# Engineering a nanobody against a Bacteroidales dipeptidase

Target, a dipeptidase from Bacteroidales: LCHNGSNDICDSARGDAEWGGLSPFGKEVVAEMNRLGILVDVSHAAESTFYDALEISTQPIIASHSSARALCNHPRNLTDDQLKALAEKQGVVQVCLYKGFINEDAEKASLTDAIRHINHIADLIGINHVGIGSDFDGDGELIGCRASNELINITLRLLKDGYKENDIAKIWGGNLLRIMSRVQSAYNG

Starting nanobody (numbered sequentially): QVQLVESGGGSVQAGGSLRLSCAASGNIDDLYVVGWFRQGPGKEREGVASINVARGSTYYTDSVKGRFTISQDNAKNTIYLQMNSLKPEDTAMYFCAGKGELGGLPDRPENYDYWGRGTQVTVSS

Predicted structure:
């Protein structure tokens, strides 16, 4: 819906508030996205825009690259209340692996921190609503997972933490595919 | 199947303490989360606390944070709820519940597969 600043559609997480959430045009955009089978993504959105999108959308929405604010207090991350609201509307949060969103001291960000965010969200709202977003493009160095070829380390840590294969499949993409399919079928139905 | 048996309920004066136990038996390897729920007179059943049995991570409803502690003893397959600084509004039937699958919100009773029969806690003023 937006990126690092407010626009004609909505307020962003980092920009000055202009609309207090979705603009009147922004509400029309969300409704049209639902009609066209386009998945609504709120990862850059202000908290007010997030709740407006949940209210207006007749389909599940996604936060494609946001992490838990309870563990890392950043405006791009979702509060526990936002996470619960997202799940009640059958949405998915894709945990962002960017070091600045997973540890308040970004230089200490590690694979363990990324797993803590996944565990927090799964424990709070259930396995059907959590995935992994954003890869290591650009800035994705974590202690214990420095490159994309070490992504197996995430799966190994999830196994150690008690997730089953089906749970891990949901985290690695099954939940995203589920909501994409549901949103897209609304256009045909 | 999993069986859950609560114990430790009773009557106590306000400010007092009780420790509830939930003994699990049967196919206990099927459990992902154990939770405590309560139902007061004329109220809906509500979540109190829960614990992920593999990781030990915990949840508490706001009204009990700082007063109640959930813990586990894997050697005895038992989950405890230590209830301190009890108030009359804590009076309720307390139930132990188990989740056999990951899915749904963990503080909702409808997402739990196994239930104990309950143990009464009464806090007098």
């Amino acid at each position: 819906l937006c990126h690092n600043g407010s626009n004609d559609i909505c307020d962003s997480a980092r920009g000055d508030a202009e609309w207090g959430g979705l603009s009147p045009f922004g509400k029309e955009v969300v409704a049209e996205m639902n009609r066209l089978g386009i998945l609504v993504d709120v990862s850059h959105a202000a908290e007010s825009t997030f709740y407006d999108a949940l209210e207006i959308s007749t389909q599940p929405i996604i936060a494609s690259h946001s992490s838990a604010r309870a563990l890392c207090n950043h405006p791009r991350n979702l509060t526990d209340d936002q996470l619960k609201a997202l799940a009640e509307k059958q949405g998915v949060v894709q945990v962002c692996l960017y070091k600045g969103f997973i540890n308040e001291d970004a230089e200490k960000a590690s694979l363990t921190d990324a797993i803590r965010h996944i565990n927090h969200i799964a424990d709070l709202i259930g396995i059907n609503h959590v995935g992994i977003g954003s890869d290591f493009d650009g800035d994705g160095e974590l202690i214990g997972c420095r490159a994309s070829n070490e992504l197996i380390n995430i799966t190994l840590r999830l196994l150690k933490d008690g997730y089953k294969e089906n749970d891990i499949a949901k985290i690695w993409g099954g939940n995203l595919l589920r909501i994409m399919s549901r949103v897209q079928s609304a256009y045909n139905g | 199947q999993v069986q859950l048996v609560e114990s430790g309920g009773g009557s106590v004066q306000a400010g007092g303490s009780l420790r509830l136990s939930c003994a699990a038996s049967g196919n206990i390897d099927d459990l992902y989360v154990v939770g405590w729920f309560r139902q007061g007179p004329g109220k809906e059943r509500e979540g109190v606390a829960s614990i992920n049995v593999a990781r030990g991570s915990t949840y508490y409803t706001d009204s009990v944070k700082g007063r109640f502690t959930i813990s586990q003893d894997n050697a005895k397959n038992t989950i405890y709820l230590q209830m301190n600084s009890l108030k009359p509004e804590d009076t309720a039937m307390y139930f132990c519940a188990g989740k056999g699958e990951l899915g749904g919100l963990p503080d909702r009773p409808e997402n739990y597969d196994y239930w104990g029969r309950g143990t009464q806690v009464t806090v007098s003023s």

Every structure and outcome below reflects a computer model's reading of the interface, and none was measured in a laboratory.

## Candidate 1: p.Leu102Phe

The first swap replaced Leu102 in the nanobody's third binding loop, CDR3. Its contacts were unknown because the starting design had no reliable placement on the target. The swap was predicted to be deleterious and was discarded. The variant could not be placed either, so no contact explained the result.

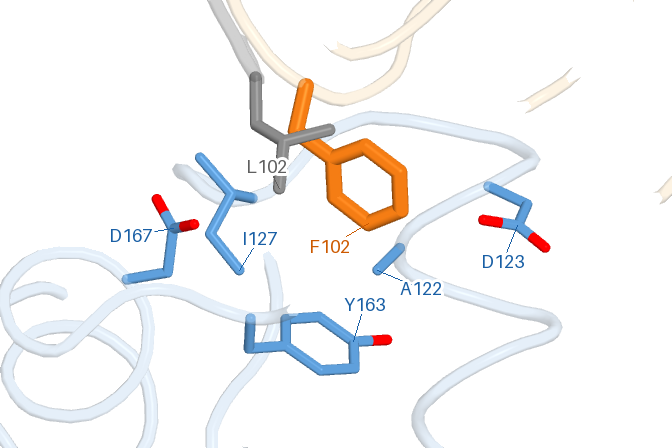
The p.Leu102Phe swap, with the old side chain gray, the new one orange, and target residues including Ile127, Tyr163 and Asp167 blue. Throughout, dashed lines are the polar contacts of just the one model drawn; the text goes by what most predictions agree on, which may be fewer bonds.

## Candidate 2: p.Arg55Gly

In CDR2, Arg55, likewise without assignable contacts, became glycine. This was predicted to destabilize the complex, and arginine stayed. The pose remained uncertain, leaving lost charge and added flexibility as possible but unsupported explanations.

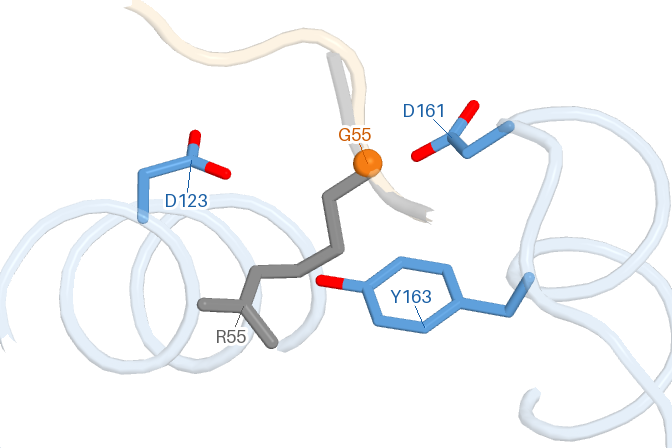
The p.Arg55Gly swap near target Asp123, Asp161 and Tyr163, with the old binder laid onto the new pose.

## Candidate 3: p.Pro106Gly

Glycine replaced Pro106 in CDR3, another residue with no defined partner. The swap was predicted to be strongly beneficial, and this candidate became the parent sequence. The nanobody now adopted a credible pose, although Gly106 made no persistent target contact. Removing proline's ring may have freed the loop to take a shape that fitted the target.

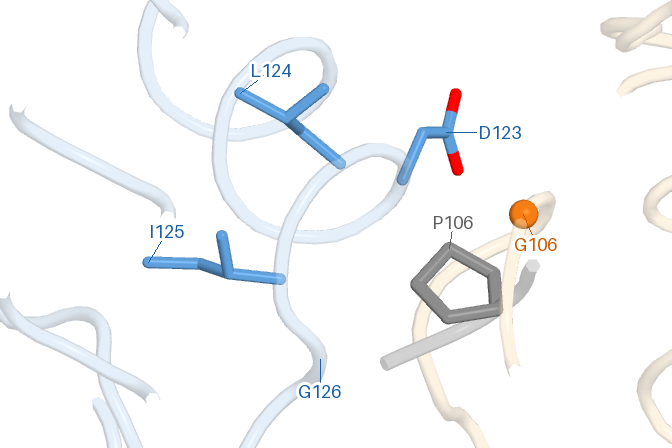
The p.Pro106Gly swap with target Asp123, Leu124, Ile125 and Gly126.

## Candidate 4: p.Arg55Lys + p.Glu101Ala

In the parent sequence, Arg55 lay against target Asn119, Asp161 and Tyr163, with a salt bridge to Asp123 and a hydrogen bond to Tyr163. Glu101 in CDR3 hydrogen-bonded to target Asn128. Changing them to lysine and alanine was predicted to be severely deleterious, and neither swap was kept.

The defined pose disappeared. Lysine retains the charge but lacks arginine's flat, hydrogen-bonding guanidinium group, while alanine has no polar side chain. Either loss could have been responsible.

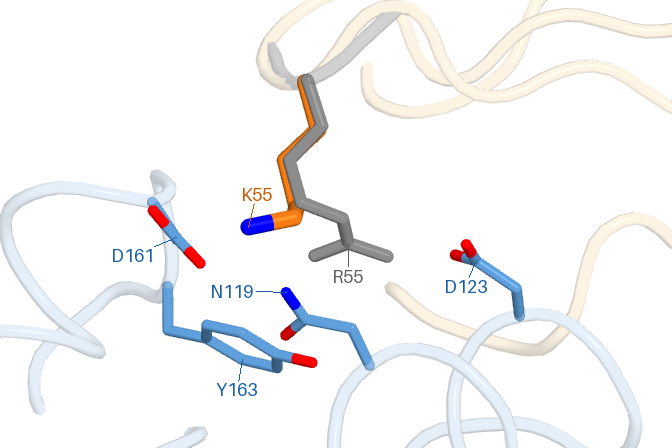
The p.Arg55Lys swap near target Asn119, Asp123, Asp161 and Tyr163, with the variant laid onto the earlier pose.

## Candidate 5: p.Tyr32Gln + p.Ala54Tyr + p.Gly104Asn

Tyr32 in CDR1 rested on target Lys164, Ala54 in CDR2 met target Gly162, and Gly104 in CDR3 grazed the target from Ala122 to Gly126. Together, the swaps were predicted to destabilize the complex greatly and were rejected. No dependable pose remained. Added bulk at positions 54 and 104 may have crowded the interface, but the effects could not be separated.

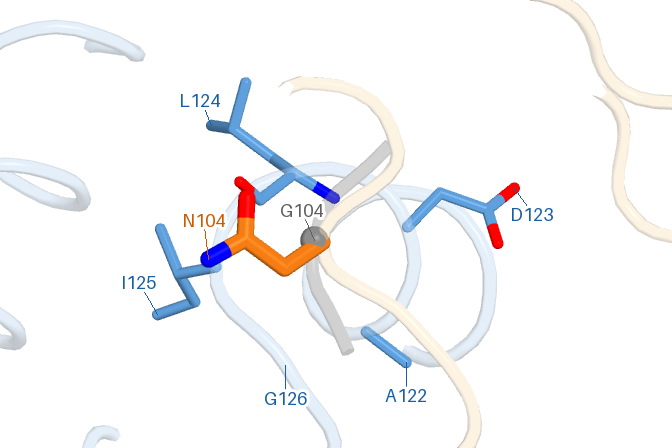
The p.Gly104Asn swap beside target Ala122 through Gly126.

## Candidate 6: p.Arg55Lys + p.Leu102Phe

Lysine again replaced Arg55, the salt-bridge partner of target Asp123. Phenylalanine replaced Leu102, which touched target Ile127 and Tyr163 and shared a backbone hydrogen bond with Ile127. The pair was predicted to be highly deleterious, leaving the parent sequence unchanged. The nanobody again lost its placement. Both swaps had appeared in unfavorable candidates before, so both may have contributed.

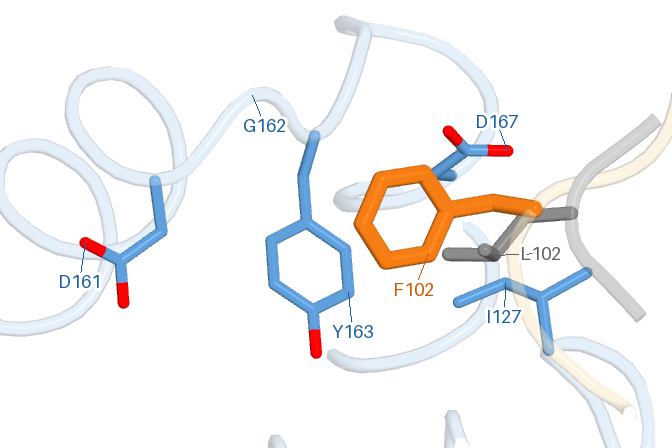
The p.Leu102Phe swap among target residues including Ile127, Tyr163 and Asp167.

## Candidate 7: p.Gly100Lys + p.Leu102Pro

Gly100 in CDR3, which had no lasting target contact, became lysine, while Leu102, against target Ile127 and Tyr163, became proline. The combination was predicted to stabilize the complex, and both swaps were carried forward.

Pro102 preserved leucine's contacts and also reached target Asp167, whereas Lys100 found no regular partner. Elsewhere, nanobody Glu101 gained a salt bridge to target Lys170, and Gly104 gained backbone hydrogen bonds to target Ala122 and Asp123. Proline may have stiffened the loop in a useful shape, although its effect was not isolated.

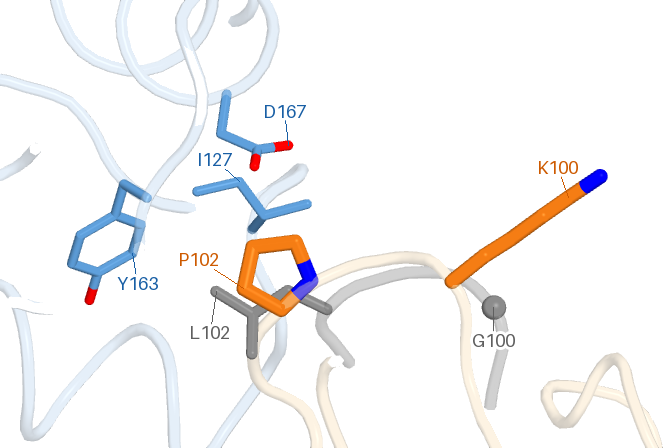
The p.Gly100Lys + p.Leu102Pro swaps with target Ile127, Tyr163 and Asp167.

## Candidate 8: p.Val33Ala + p.Gly103Asp + p.Gly106Val

Neither Val33 in CDR1 nor Gly106 consistently touched the target, and Gly103 only brushed target Ala122, Asp123 and Gly126. Predicted to be beneficial as a set, all three swaps entered the parent sequence.

The pose shifted. Val106 settled against target Leu124 and formed a backbone hydrogen bond with it, Asp103 skimmed target Gly126 through Asn128, and Ala33 remained unengaged. Nanobody Tyr59 gained contacts with target Lys84 and Leu124, while Tyr32 left target Lys164 and Glu101 left target Ile127 and Asn128. Closer engagement around Leu124 plausibly outweighed these losses, but no single swap could be credited.

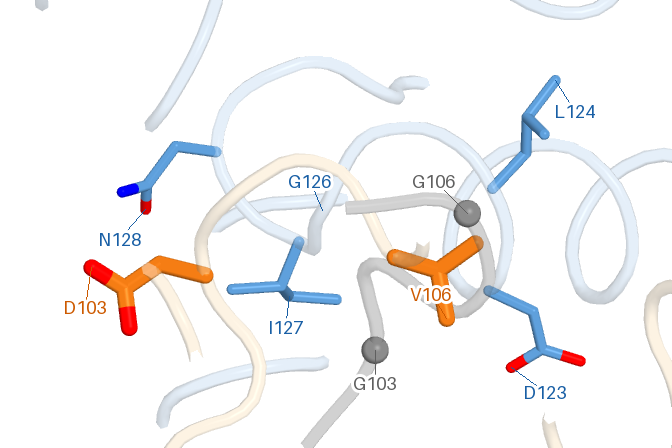
The p.Gly103Asp + p.Gly106Val swaps near target Leu124, Gly126 and Asn128, with the old binder laid onto the new pose.

## Candidate 9: p.Ser57Arg + p.Gly104Ala

Ser57 in CDR2 hydrogen-bonded to target Asp123, and Gly104 lightly touched target Leu124 through Gly126. Enlarging both was predicted to destabilize the complex severely, so the candidate was dropped. It had no trustworthy pose. Arginine may have been too long to replace serine's bond, or even a methyl group may have been unwelcome at position 104.

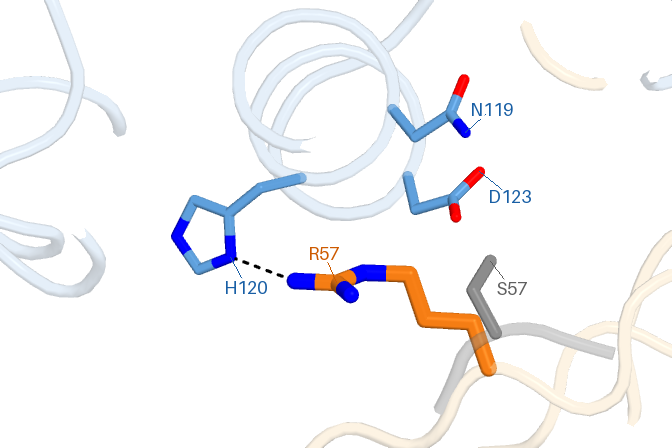
The p.Ser57Arg swap with target Asn119, His120 and Asp123.

## Candidate 10: p.Val106Gln

Glutamine replaced Val106, which met target Leu124 through both packing and a backbone hydrogen bond. The swap was predicted to be deleterious, and valine was retained. Gln106 kept the backbone bond but leaned on target Asp123 instead, suggesting that nonpolar contact with Leu124 had been useful.

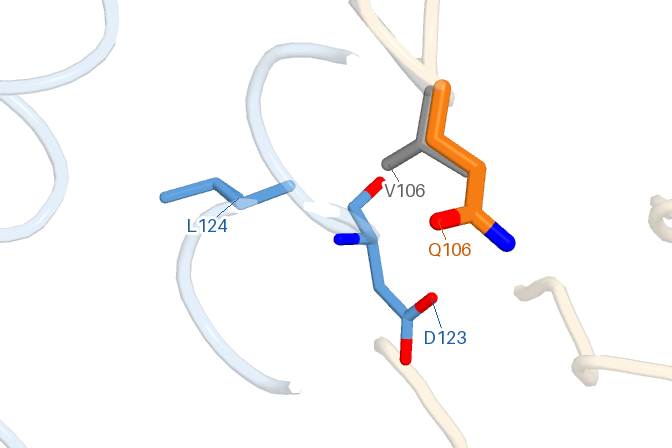
The p.Val106Gln swap beside target Asp123 and Leu124.

## Candidate 11: p.Pro102Ser

Pro102, which rested on target Ile127 and bonded to its backbone, became serine. The effect was predicted to be neutral, and the parent sequence kept proline. Ser102 maintained both interactions and added a hydrogen bond to target Asp167. That bond may have offset lost rigidity, or the backbone contact may simply have mattered more than the ring.

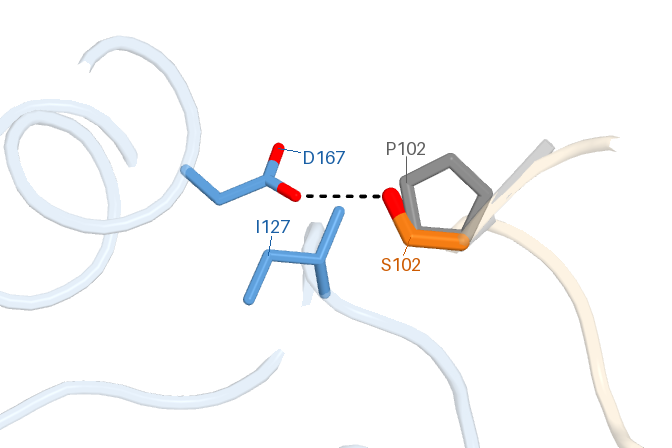
The p.Pro102Ser swap with target Ile127 and Asp167.

## Candidate 12: p.Gly104Tyr

Tyrosine replaced Gly104 where the loop skimmed target Leu124, Ile125 and Gly126. A large destabilization was predicted, and glycine stayed. Despite its size, Tyr104 only grazed target Ile125 and Gly126, while nanobody Asn52 moved against target Asp123. Every candidate with a side chain at position 104 had fared badly, suggesting that the loop needed glycine's small size or backbone freedom.

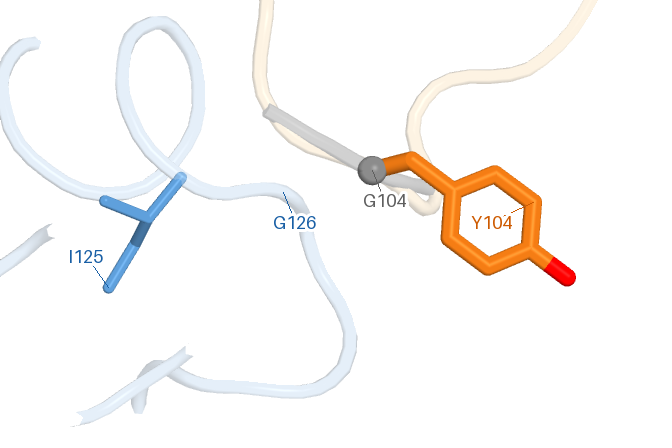
The p.Gly104Tyr swap beside target Ile125 and Gly126.

## Candidate 13: p.Asn52Tyr + p.Arg55Tyr

In CDR2, Asn52 made glancing contact with target Asp123, while Arg55 formed its salt bridge there and touched target Asn119, Asp161 and Tyr163. The double tyrosine swap was predicted to be strongly deleterious and was set aside. No reliable pose survived. Loss of the salt bridge was a likely cause, although crowding at position 52 could also have contributed.

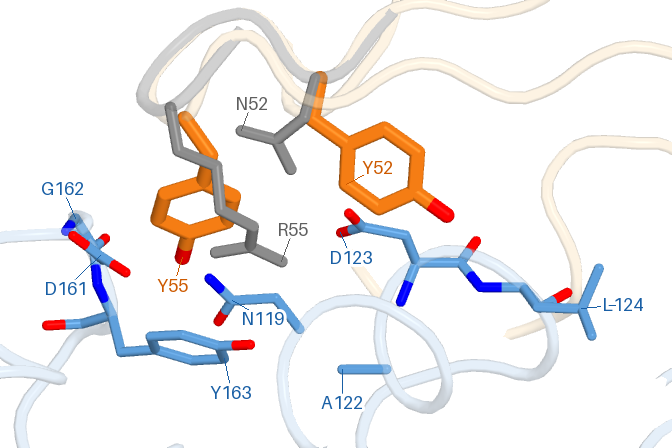
The p.Asn52Tyr + p.Arg55Tyr swaps near target Asn119, Asp123, Asp161 and Tyr163, with the variant laid onto the earlier pose.

## Candidate 14: p.Tyr59Val

Tyr59 in CDR2 hydrogen-bonded to target Lys84 and lay against Leu124. Its replacement by valine was predicted to stabilize the complex, giving a new parent sequence. Val59 gave up the hydrogen bond but nestled against target Asp123 and Leu124. A compact, nonpolar side chain apparently suited this helix surface better than the long aromatic one.

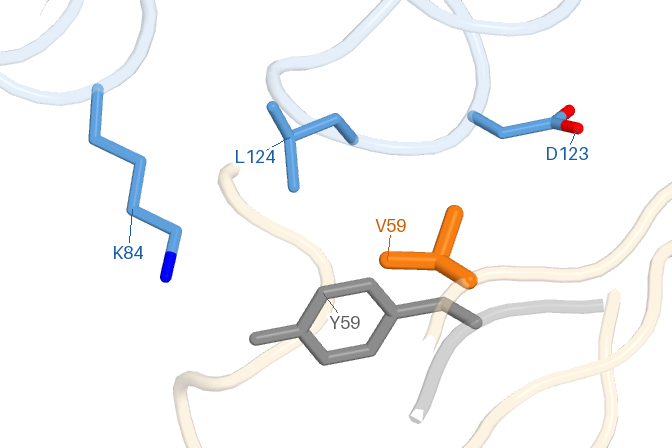
The p.Tyr59Val swap with target Lys84, Asp123 and Leu124.

## Candidate 15: p.Leu105Glu

Leu105 in CDR3, seated against target Lys84, Glu88 and Ile125, became glutamate. This was predicted to be severely deleterious and was not adopted.

Glu105 lay against target Leu124 and Ile125 instead. Nanobody Val59 lost its packing and Val106 its backbone bond, although Tyr32 gained a hydrogen bond to target Asp123. A negative charge probably fitted poorly between the target's nonpolar Ile125 and acidic Glu88, disturbing the surrounding interface.

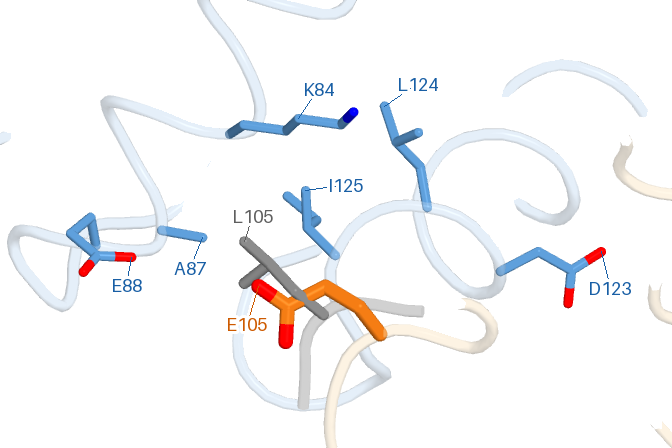
The p.Leu105Glu swap among target residues including Lys84, Glu88, Leu124 and Ile125.

## Candidate 16: p.Asn52Gly

Asn52, in only slight contact with target Asp123, was reduced to glycine. The swap was predicted to destabilize the complex greatly, so asparagine remained. Gly52 had no stable partner, nanobody Val59 lost contact with target Asp123, and nanobody Tyr32 hydrogen-bonded to that aspartate. Asparagine's direct contact seemed too small to explain the penalty, so it may have supported the shape of CDR2.

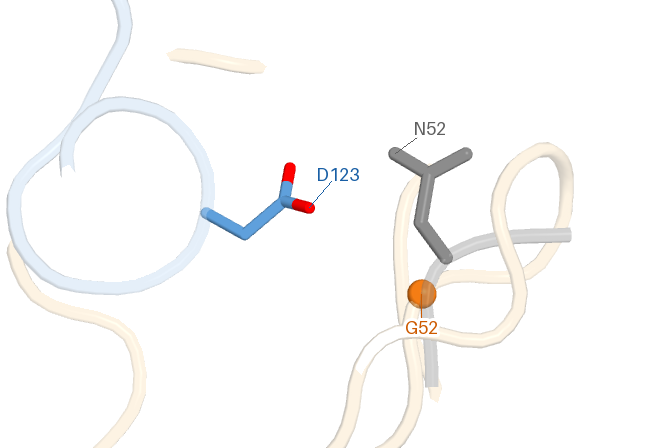
The p.Asn52Gly swap beside target Asp123.

## Candidate 17: p.Val106His

Histidine replaced Val106, which now touched target Asp123 as well as Leu124. The swap was predicted to be neutral and was not carried forward. His106 preserved both the backbone bond and the packing with target Leu124. Since glutamine had lost that packing and fared worse, reaching Leu124 appeared more important than the exact side chain.

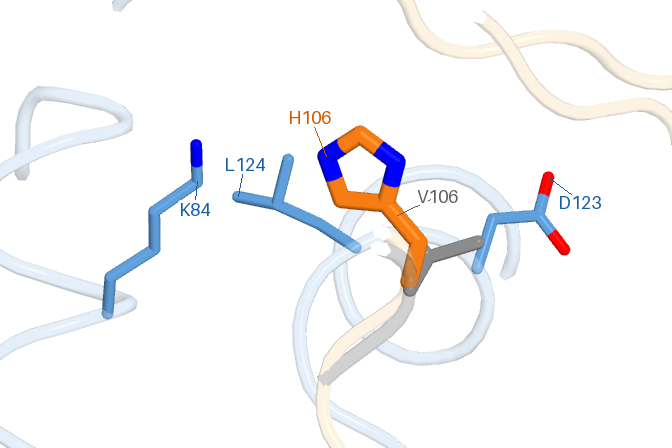
The p.Val106His swap with target Lys84, Asp123 and Leu124.

## The final design

Candidate 14 was the best overall, with a confidently modelled interface and a large predicted improvement over the start. It carried p.Val33Ala + p.Tyr59Val + p.Gly100Lys + p.Leu102Pro + p.Gly103Asp + p.Pro106Val.

Final sequence: QVQLVESGGGSVQAGGSLRLSCAASGNIDDLYAVGWFRQGPGKEREGVASINVARGSTVYTDSVKGRFTISQDNAKNTIYLQMNSLKPEDTAMYFCAGKKEPDGLVDRPENYDYWGRGTQVTVSS

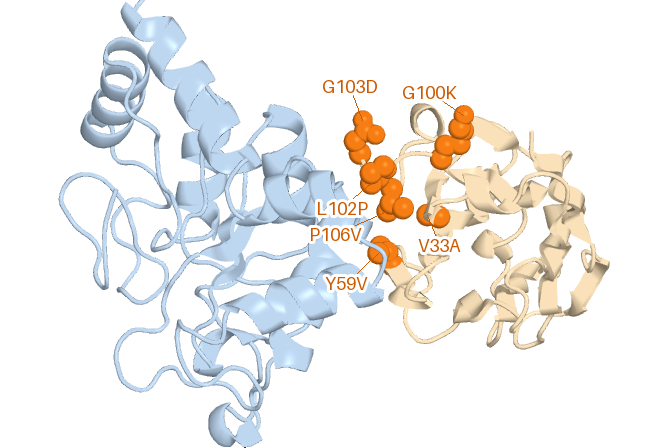
The whole final complex, with the target pale blue, the nanobody pale orange, and side chains that differ from the start as orange spheres.

## What the target wanted from a binder

The predictions favored a nanobody that gripped target Asp123 through Ile127 with two loops. In CDR2, they favored arginine at 55 for a salt bridge to target Asp123, serine at 57 for a hydrogen bond to it, compact valine at 59 against target Leu124, and asparagine retained at 52.

In CDR3, they favored proline or serine at 102, paired with the backbone of target Ile127, glycine at 104, and nonpolar leucine at 105. Valine or histidine at 106 supplied both packing and a backbone bond to target Leu124. Nanobody Lys65 (framework), Asp107 and Arg108 formed modelled salt bridges with target Asp80, Lys84 and Glu88, respectively, although no swap tested them.

The predictions disfavored glycine at 52 or 55, phenylalanine at 102, tyrosine at 104, glutamate at 105, and proline or glutamine at 106. Other replacements at 52, 55, 57 and 104 also looked risky, but were tested only in combination.